# Fitting a nanobody to a helical face of a YecA family protein

This site on a YecA family protein from Pseudomonadota posed a problem of mixed chemistry. Hydrophobic phenylalanine, isoleucine and leucine side chains shared a helical face with arginine, lysine and glutamates. A binder had to cover the greasy patch without stranding those charges away from water or a partner. All structures and binding effects described here were computed, not measured.

Target sequence: MFDDANGPKLIYSKYGGPIEEDGITVEVRIYRLETSNEWTLEVVDDTGTSTVWEGTFSSDREAFIEFKLTVEEEGMVTFLNDPLDSEVAPVVRH

Starting nanobody (VHH): QVQLQESGGGLVQPGGSLRLSCAASGTGALRGIAGWYRQAPGKERELVASIFRGNDTIYAESVEGRFTISRDNVKNTLYLQMNSLKPEDTAMYYCRDFGSNSWGQGTQVTVSS

Folding the sequences together gives this model.
Amino acid sequence: MFDDANGPKLIYSKYGGPIEEDGITVEVRIYRLETSNEWTLEVVDDTGTSTVWEGTFSSDREAFIEFKLTVEEEGMVTFLNDPLDSEVAPVVRH
Amino acid sequence: QVQLQESGGGLVQPGGSLRLSCAASGTGALRGIAGWYRQAPGKERELVASIFRGNDTIYAESVEGRFTISRDNVKNTLYLQMNSLKPEDTAMYYCRDFGSNSWGQGTQVTVSS
Repeated sequence: MFDDANGPKLIYSKYGGPIEEDGITVEVRIYRLETSNEWTLEVVDDTGTSTVWEGTFSSDREAFIEFKLTVEEEGMVTFLNDPLDSEVAPVVRH
Repeated sequence: QVQLQESGGGLVQPGGSLRLSCAASGTGALRGIAGWYRQAPGKERELVASIFRGNDTIYAESVEGRFTISRDNVKNTLYLQMNSLKPEDTAMYYCRDFGSNSWGQGTQVTVSS
């Protein structure tokens, strides 16, 4: 049947995928609508907790750099289900 | 605070080469993620190349195979080797230290016959 053909399609970047650092594995999702040139960064931990950046990136490479920056500054633990922090989504930096 | 100063820009013919340098000062400068951006007149600033703490690199598709980012931790300097230059590479080039979110003032590259 043609269910998927009738919905909007997402394009996933090759820079996404499972990434392990510091003994923690997350799924990095870098995607855009096929009709858009703007990329979204989402990181999902092994329990399904999702971190989605507010705003978009002009390239998948910049989204990937933002992921690496976040890991460098805050560690992979920032993506785990952490009740200590506010629920505020990270914001794309310039 | 981290301070960055680019140099090495200039006028060059298509097919030519230039090497940009970014000298850094300040605690921790250029030790983590660093990169080069460029901005052509009337366009938004775009990432050209970045180098990570482990010295892995990524490049904009438009420059891959022609440009090489590197750094010298002893001299505290980031480089961009630009080969096979095209008129489309004409822009102001900026060095960025991602850890401090510091930018240099830029160096102009003009590729023209």

Numbering is sequential along each chain rather than by an antibody scheme, and residues belong to the binder unless marked as the target's.

Initially, Ile33 in CDR1, framework Leu47, Ser50, Phe52 and Ile58 in CDR2, and Phe98 in CDR3 lay against the target helix, while Arg53 formed a salt bridge with target Glu72. Each candidate was made from the running best, at first the starting design.

## Candidate 1

With Ser50Phe/Tyr59Lys, predicted binding suffered badly. Ser50 had rested against target Ile65, and Tyr59 had grazed target Arg61. The candidate could not be placed reliably on the target. A phenyl ring may have overfilled the serine's space, or lysine may have repelled the arginine.

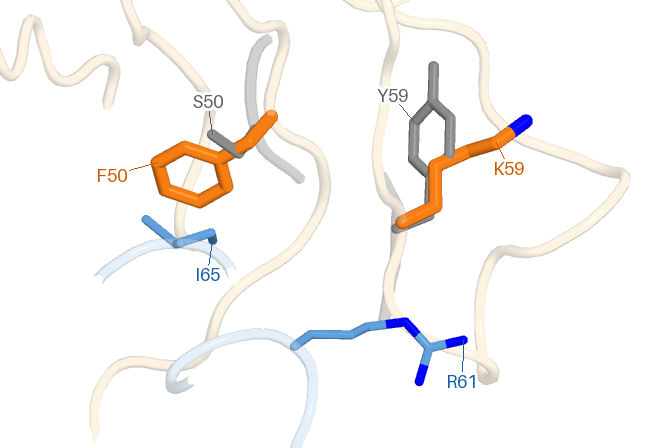
Ser50Phe/Tyr59Lys beside target Arg61 and Ile65, with old side chains gray, new ones orange and target residues blue. Dashes in these pictures mark polar contacts in a single prediction; the discussion ignores those that don't recur across predictions.

## Candidate 2

Once Ile33Asp/Phe52Trp was in place, the nanobody was predicted to bind more loosely. Ile33 had covered target Lys68, Leu69 and Glu72, and Phe52 had covered target Phe64, Ile65 and Lys68. No dependable complex emerged. Aspartate plausibly suited neither the leucine nor the glutamate, and tryptophan may have been too bulky.

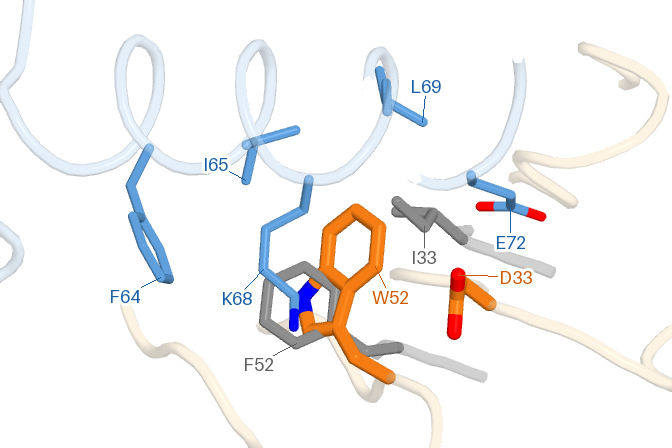
Ile33Asp/Phe52Trp with target Phe64, Ile65, Lys68, Leu69 and Glu72.

## Candidate 3

Arg96Lys/Phe98Ile was expected to leave binding about unchanged. Neither residue at 96 engaged the target consistently. Ile98 kept the contact with target Ile65 but lost target Leu69, while Arg53 settled against target Glu72. A smaller hydrophobic residue seemed tolerable at 98, but the starting design stayed in place.

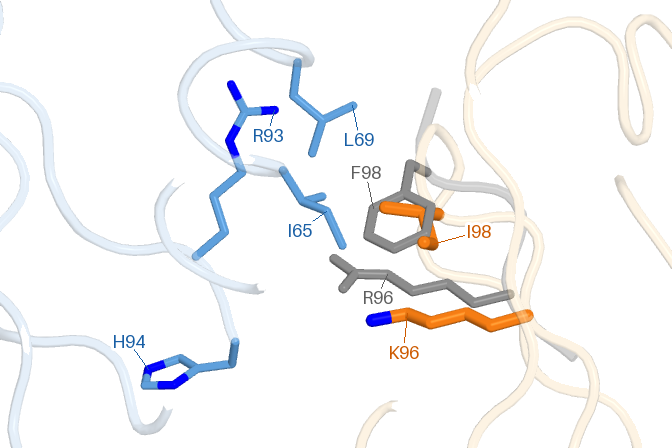
Arg96Lys/Phe98Ile with target Ile65, Leu69, Arg93 and His94.

## Candidate 4

The predicted affinity of Arg31Leu/Gly99Arg, set against the running best, came out roughly even. Position 31 made no lasting contact in either form. Gly99 had brushed target Glu73, whereas Arg99 formed a salt bridge with target Glu72. Exposed ion pairs often barely repay the cost of shedding water, which may explain why the running best stood.

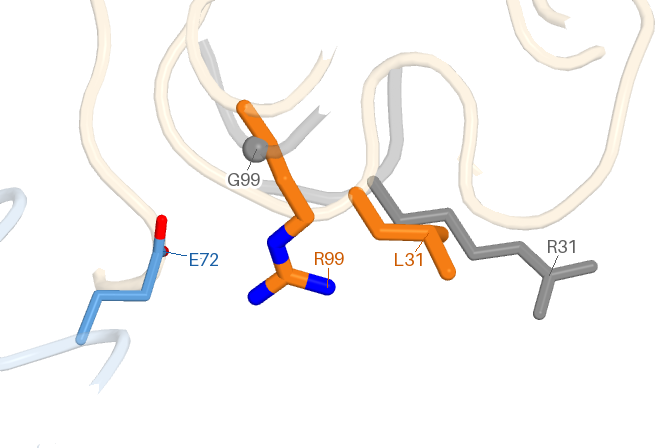
Arg31Leu/Gly99Arg with target Glu72.

## Candidate 5

Arg31Leu/Phe98Trp was predicted to give a better binder, and it became the running best. Trp98 covered target Ile65 and Leu69 as phenylalanine had, and Ile33 now reached target Ile65 too. Leu31 stayed clear of the target. Snugger hydrophobic packing was a possible cause, though neither replacement was tested alone.

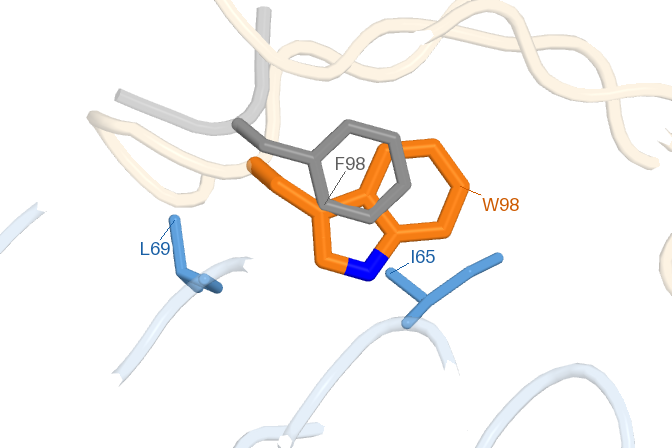
Phe98Trp against target Ile65 and Leu69.

## Candidate 6

Put simply, Ile33Phe/Ile58Trp/Gly99His made the modelled nanobody stick far less tightly. Ile33 had spanned target Ile65, Lys68, Leu69 and Glu72, Ile58 had met target Arg61 and Ile65, and Gly99 had skimmed target Leu69 and Glu73. The binding geometry became uncertain, perhaps because the added rings crowded surfaces that already fitted.

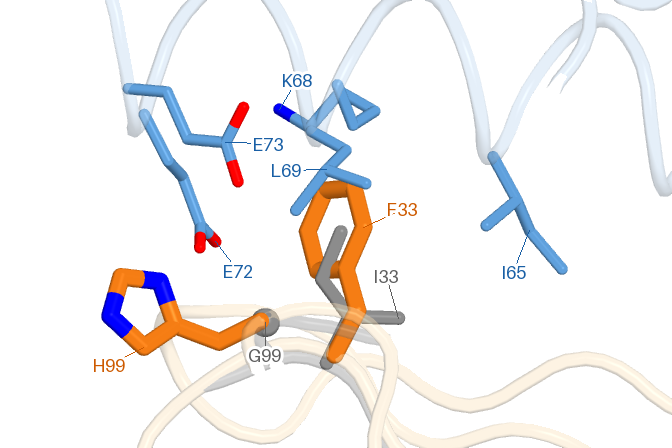
Ile33Phe and Gly99His, laid onto the earlier design's pose, with target Ile65, Lys68, Leu69, Glu72 and Glu73.

## Candidate 7

As for Ser50His/Arg96Lys, computed binding fell sharply, and no credible complex remained. Ser50 had lightly touched target Ile65, and Arg96 had lightly touched target Arg93 and His94. Lys96 had been tolerated in candidate 3, albeit in a different background, so suspicion fell more on the ring at 50.

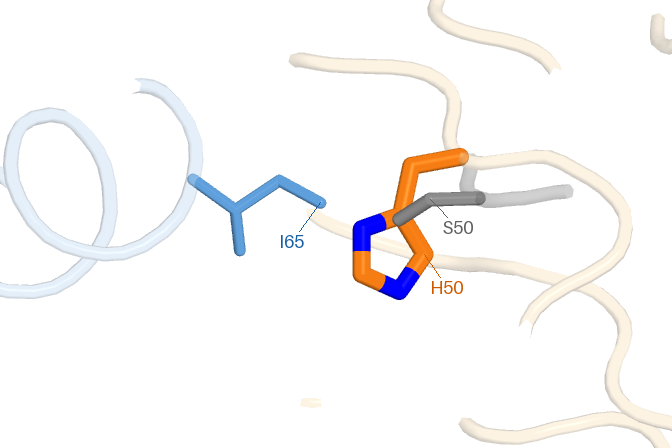
Ser50His beside target Ile65.

## Candidate 8

Once Ser50Gln/Arg96Glu was introduced, the nanobody was expected to bind much more loosely. Its position on the target became unclear. Glutamate might have complemented target Arg93, but no such pairing was established. Glutamine, though flexible, may still have needed more room beside target Ile65 than serine did.

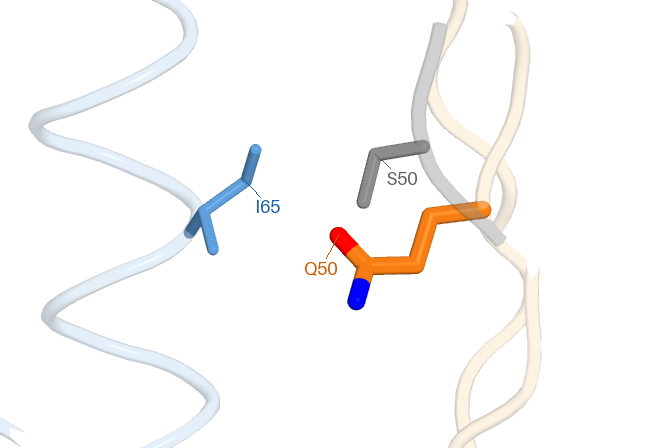
Ser50Gln beside target Ile65.

## Candidate 9

The prediction was that Ser50Leu/Trp98Tyr greatly weakened binding, and it offered no trustworthy arrangement. Leucine should suit target Ile65 chemically, so size seemed the common thread among the replacements at 50. Tyr98 could also have contributed, by bringing a hydroxyl to where tryptophan had covered target Ile65 and Leu69.

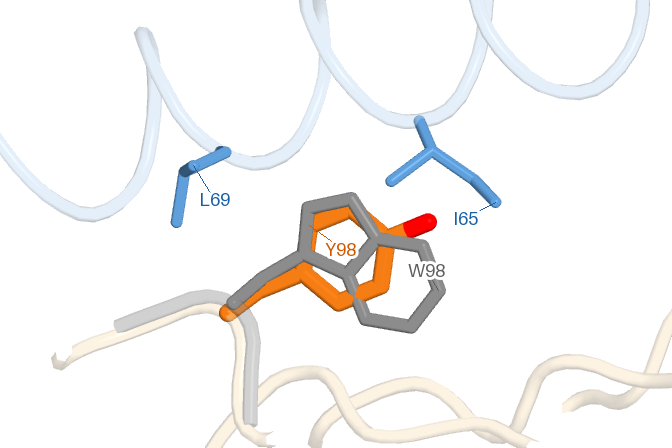
Trp98Tyr, laid onto the earlier design's pose, with target Ile65 and Leu69.

## Candidate 10

The computed affinity of Ile33Asn/Tyr59Gln came out far behind the running best, with no secure placement. Ile33 had sat across the target's hydrophobic patch, where a polar amide would probably fit poorly. Tyr59 had made a backbone hydrogen bond to target Arg61, so the part played by its side chain was less clear.

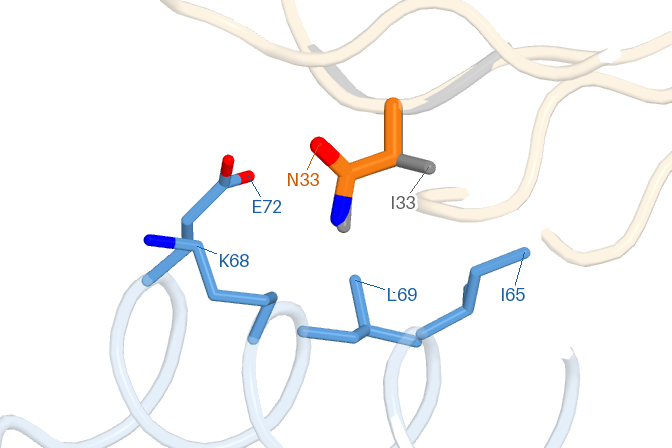
Ile33Asn, laid onto the earlier design's pose, with target Ile65, Lys68, Leu69 and Glu72.

## Candidate 11

Leu30Asp/Asn55Gly/Asp56Glu was modelled as a better binder and was carried forward. None of the original residues had held a lasting contact, and of the new ones only Glu56 grazed the target, at Phe64. Ile58 picked up target Tyr15, while Ile33, Leu47 and Ile58 all lost their packing against target Ile65. These contacts did not explain the gain, although a change in loop shape might have.

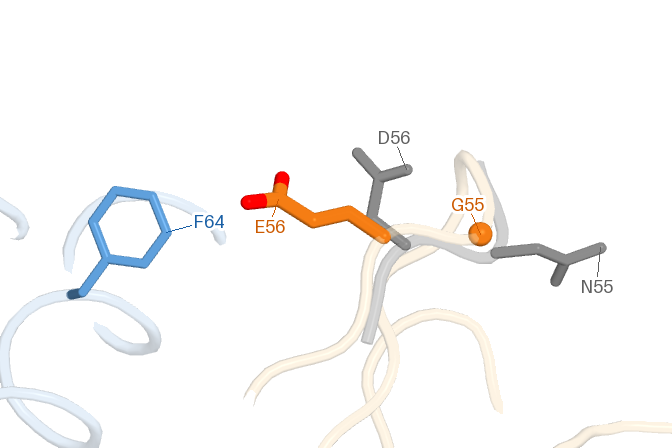
Asn55Gly and Asp56Glu with target Phe64.

## Candidate 12

In short, Arg96His/Asn101Ile was predicted to make the nanobody stick much less tightly. Arg96 had only brushed target Arg93 and His94, and Asn101 only target His94. Such faint contacts hardly accounted for the loss of a reliable complex. The replacements may instead have disturbed the conformation of CDR3.

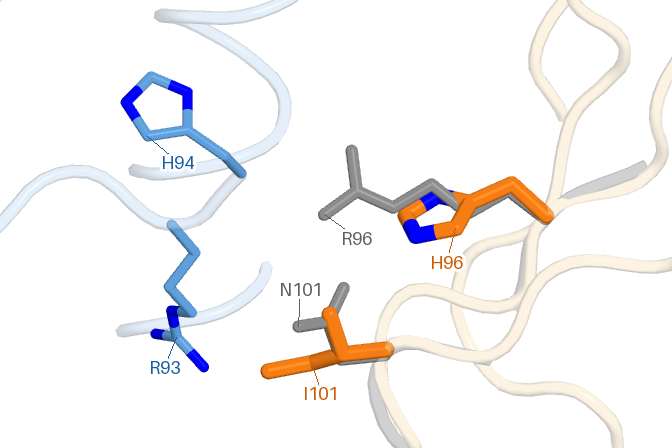
Arg96His/Asn101Ile, laid onto the earlier design's pose, with target Arg93 and His94.

## Candidate 13

With Arg53Lys/Glu56Ile/Asn101Ser, predicted binding dropped steeply and the docking was unresolved. Arg53 had both leaned on target Glu72 and formed a salt bridge with it. Lysine kept the charge but lacked the flat guanidinium group, which may have mattered. The other replacements, at light contacts with target Phe64 and His94, could not be excluded as causes.

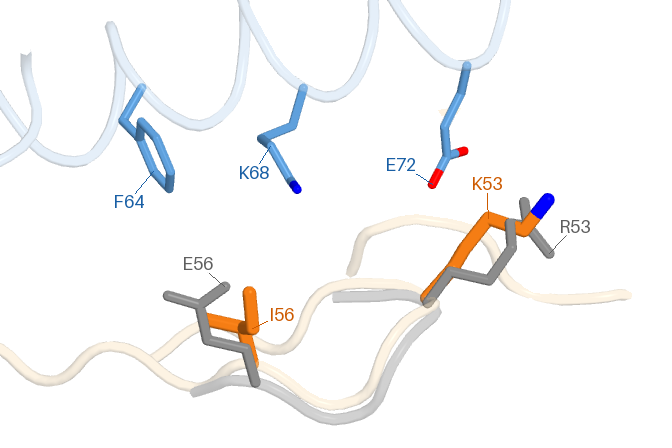
Arg53Lys and Glu56Ile, laid onto the earlier design's pose, with target Phe64, Lys68 and Glu72.

## Candidate 14

Once it carried Ile58Phe/Gly99Arg, the nanobody was computed to bind far more loosely, with no convincing orientation. Ile58 had nestled against target Tyr15 and Arg61. Arg99 had been tolerated in the earlier background of candidate 4, so an ill-fitting ring at 58 seemed the likelier cause.

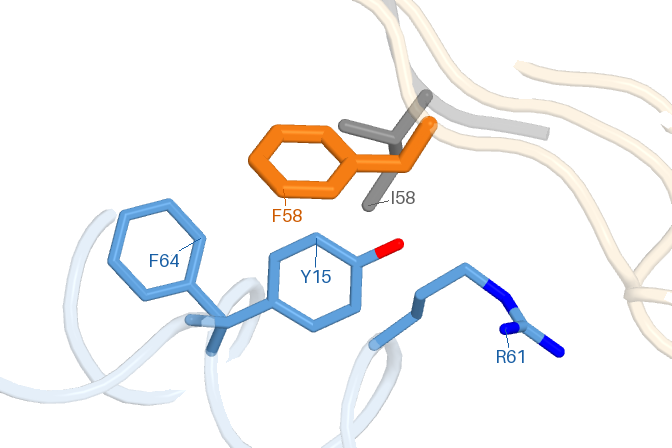
Ile58Phe with target Tyr15, Arg61 and Phe64.

## Candidate 15

Arg53Asn/Tyr59Glu/Arg96His was expected to weaken binding severely. No dependable complex was found, but short, neutral asparagine could not have kept the salt bridge to target Glu72. Tyr59 had grazed target Tyr15 and Arg61, and Arg96 target Arg93 and His94. The combined shift toward negative charge may also have hurt beside a glutamate-rich helix.

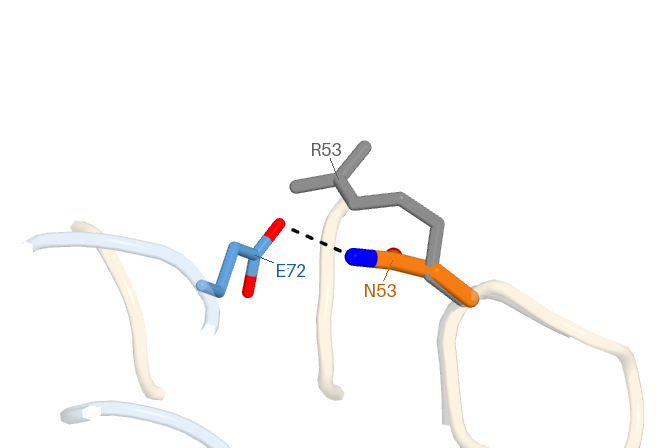
Arg53Asn with target Glu72.

## Candidate 16

Against the running best, the predicted affinity of Phe52Gln/Ile58Phe/Gly99Leu came out far behind. The nanobody took a different pose, in which Gln52 hydrogen-bonded to target Ser36, Phe58 met target Thr35 and Leu99 met target Tyr31. Losing the ring that had covered target Phe64, Ile65 and Lys68 may have helped dislodge it from the helix.

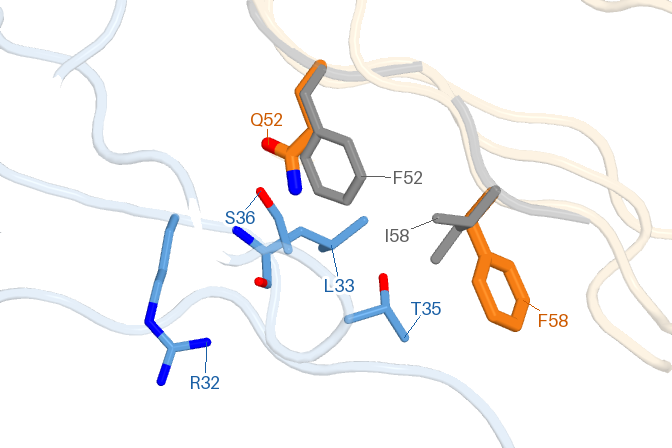
Phe52Gln and Ile58Phe, with the old binder laid onto the new pose, beside target Arg32, Leu33, Thr35 and Ser36.

## Candidate 17

Phe52Tyr/Arg96Lys was predicted to give a much worse binder, whose placement stayed uncertain. Tyrosine added only a hydroxyl, but burying it near target Phe64 and Ile65 could have been costly. Lys96 had now appeared in two heavy losses as well as one neutral result, so it remained a suspect too.

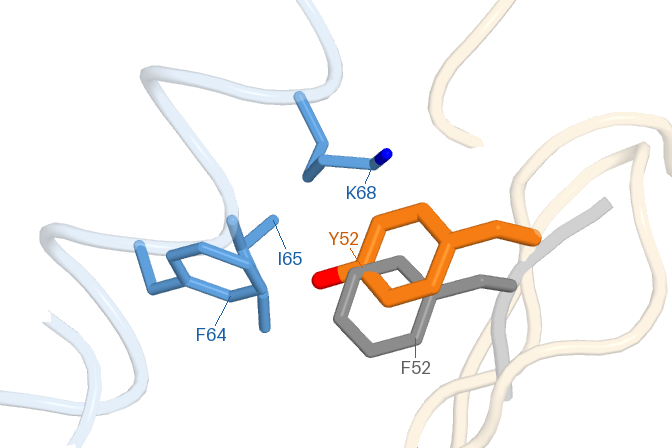
Phe52Tyr with target Phe64, Ile65 and Lys68.

## Candidate 18

Put simply, Trp98Phe/Gly99Ala made the modelled nanobody stick more tightly, and it became the running best. Phe98 kept the contacts with target Ile65 and Leu69. Ala99 retained glycine's light touch on target Leu69 and Glu73 and also reached target Arg93. Its methyl may have filled a small gap or stiffened the loop. Since phenylalanine returned here, tryptophan was evidently not essential.

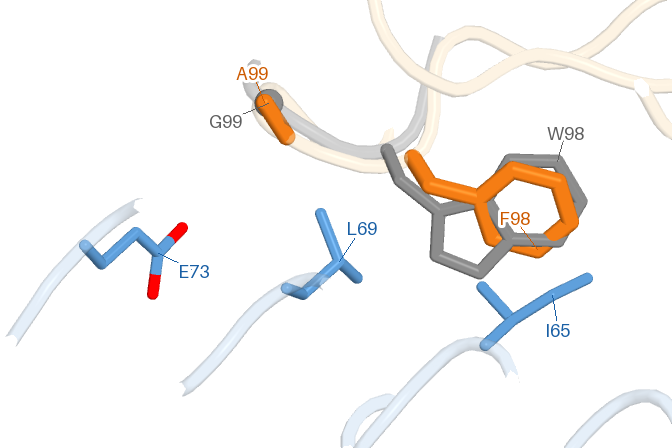
Trp98Phe/Gly99Ala with target Ile65, Leu69 and Glu73.

## The resulting design

Candidate 18 was the overall best, with a confidently modelled interface and far better predicted binding than the start. It carried Leu30Asp/Arg31Leu/Asn55Gly/Asp56Glu/Gly99Ala.

Final sequence: QVQLQESGGGLVQPGGSLRLSCAASGTGADLGIAGWYRQAPGKERELVASIFRGGETIYAESVEGRFTISRDNVKNTLYLQMNSLKPEDTAMYYCRDFASNSWGQGTQVTVSS

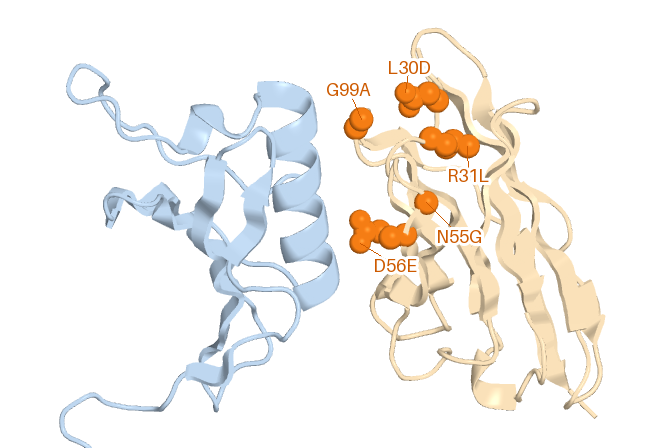
The whole final complex, with the target pale blue, the binder pale orange and side chains that differ from the start as orange spheres.

## What this target wants from a binder

The predictions favored hydrophobic cover for the helix: Ile33 over target Ile65, Lys68, Leu69 and Glu72, Phe52 over target Phe64, Ile65 and Lys68, and Phe98 over target Ile65 and Leu69. Position 98 was the most forgiving of these, also accepting tryptophan or isoleucine. Ile58 added contacts with target Tyr15, Arg61 and Phe64.

Polar partners completed the interface. Arg53 paired with target Glu72, framework Tyr37 hydrogen-bonded to target Glu62, and Leu47 lay against target Arg61 and Glu62, with a backbone hydrogen bond to the arginine.

Because replacements always came in groups, lessons about single positions remained inferences. The predictions favored keeping the core residues and serine at 50, with alanine at 99 and changes confined largely to the loop edges. They argued against larger residues at 50, polar or aromatic residues at 33, rings at 58, and giving up Phe52 or Arg53, and they suggested caution at Tyr59, Arg96 and Asn101.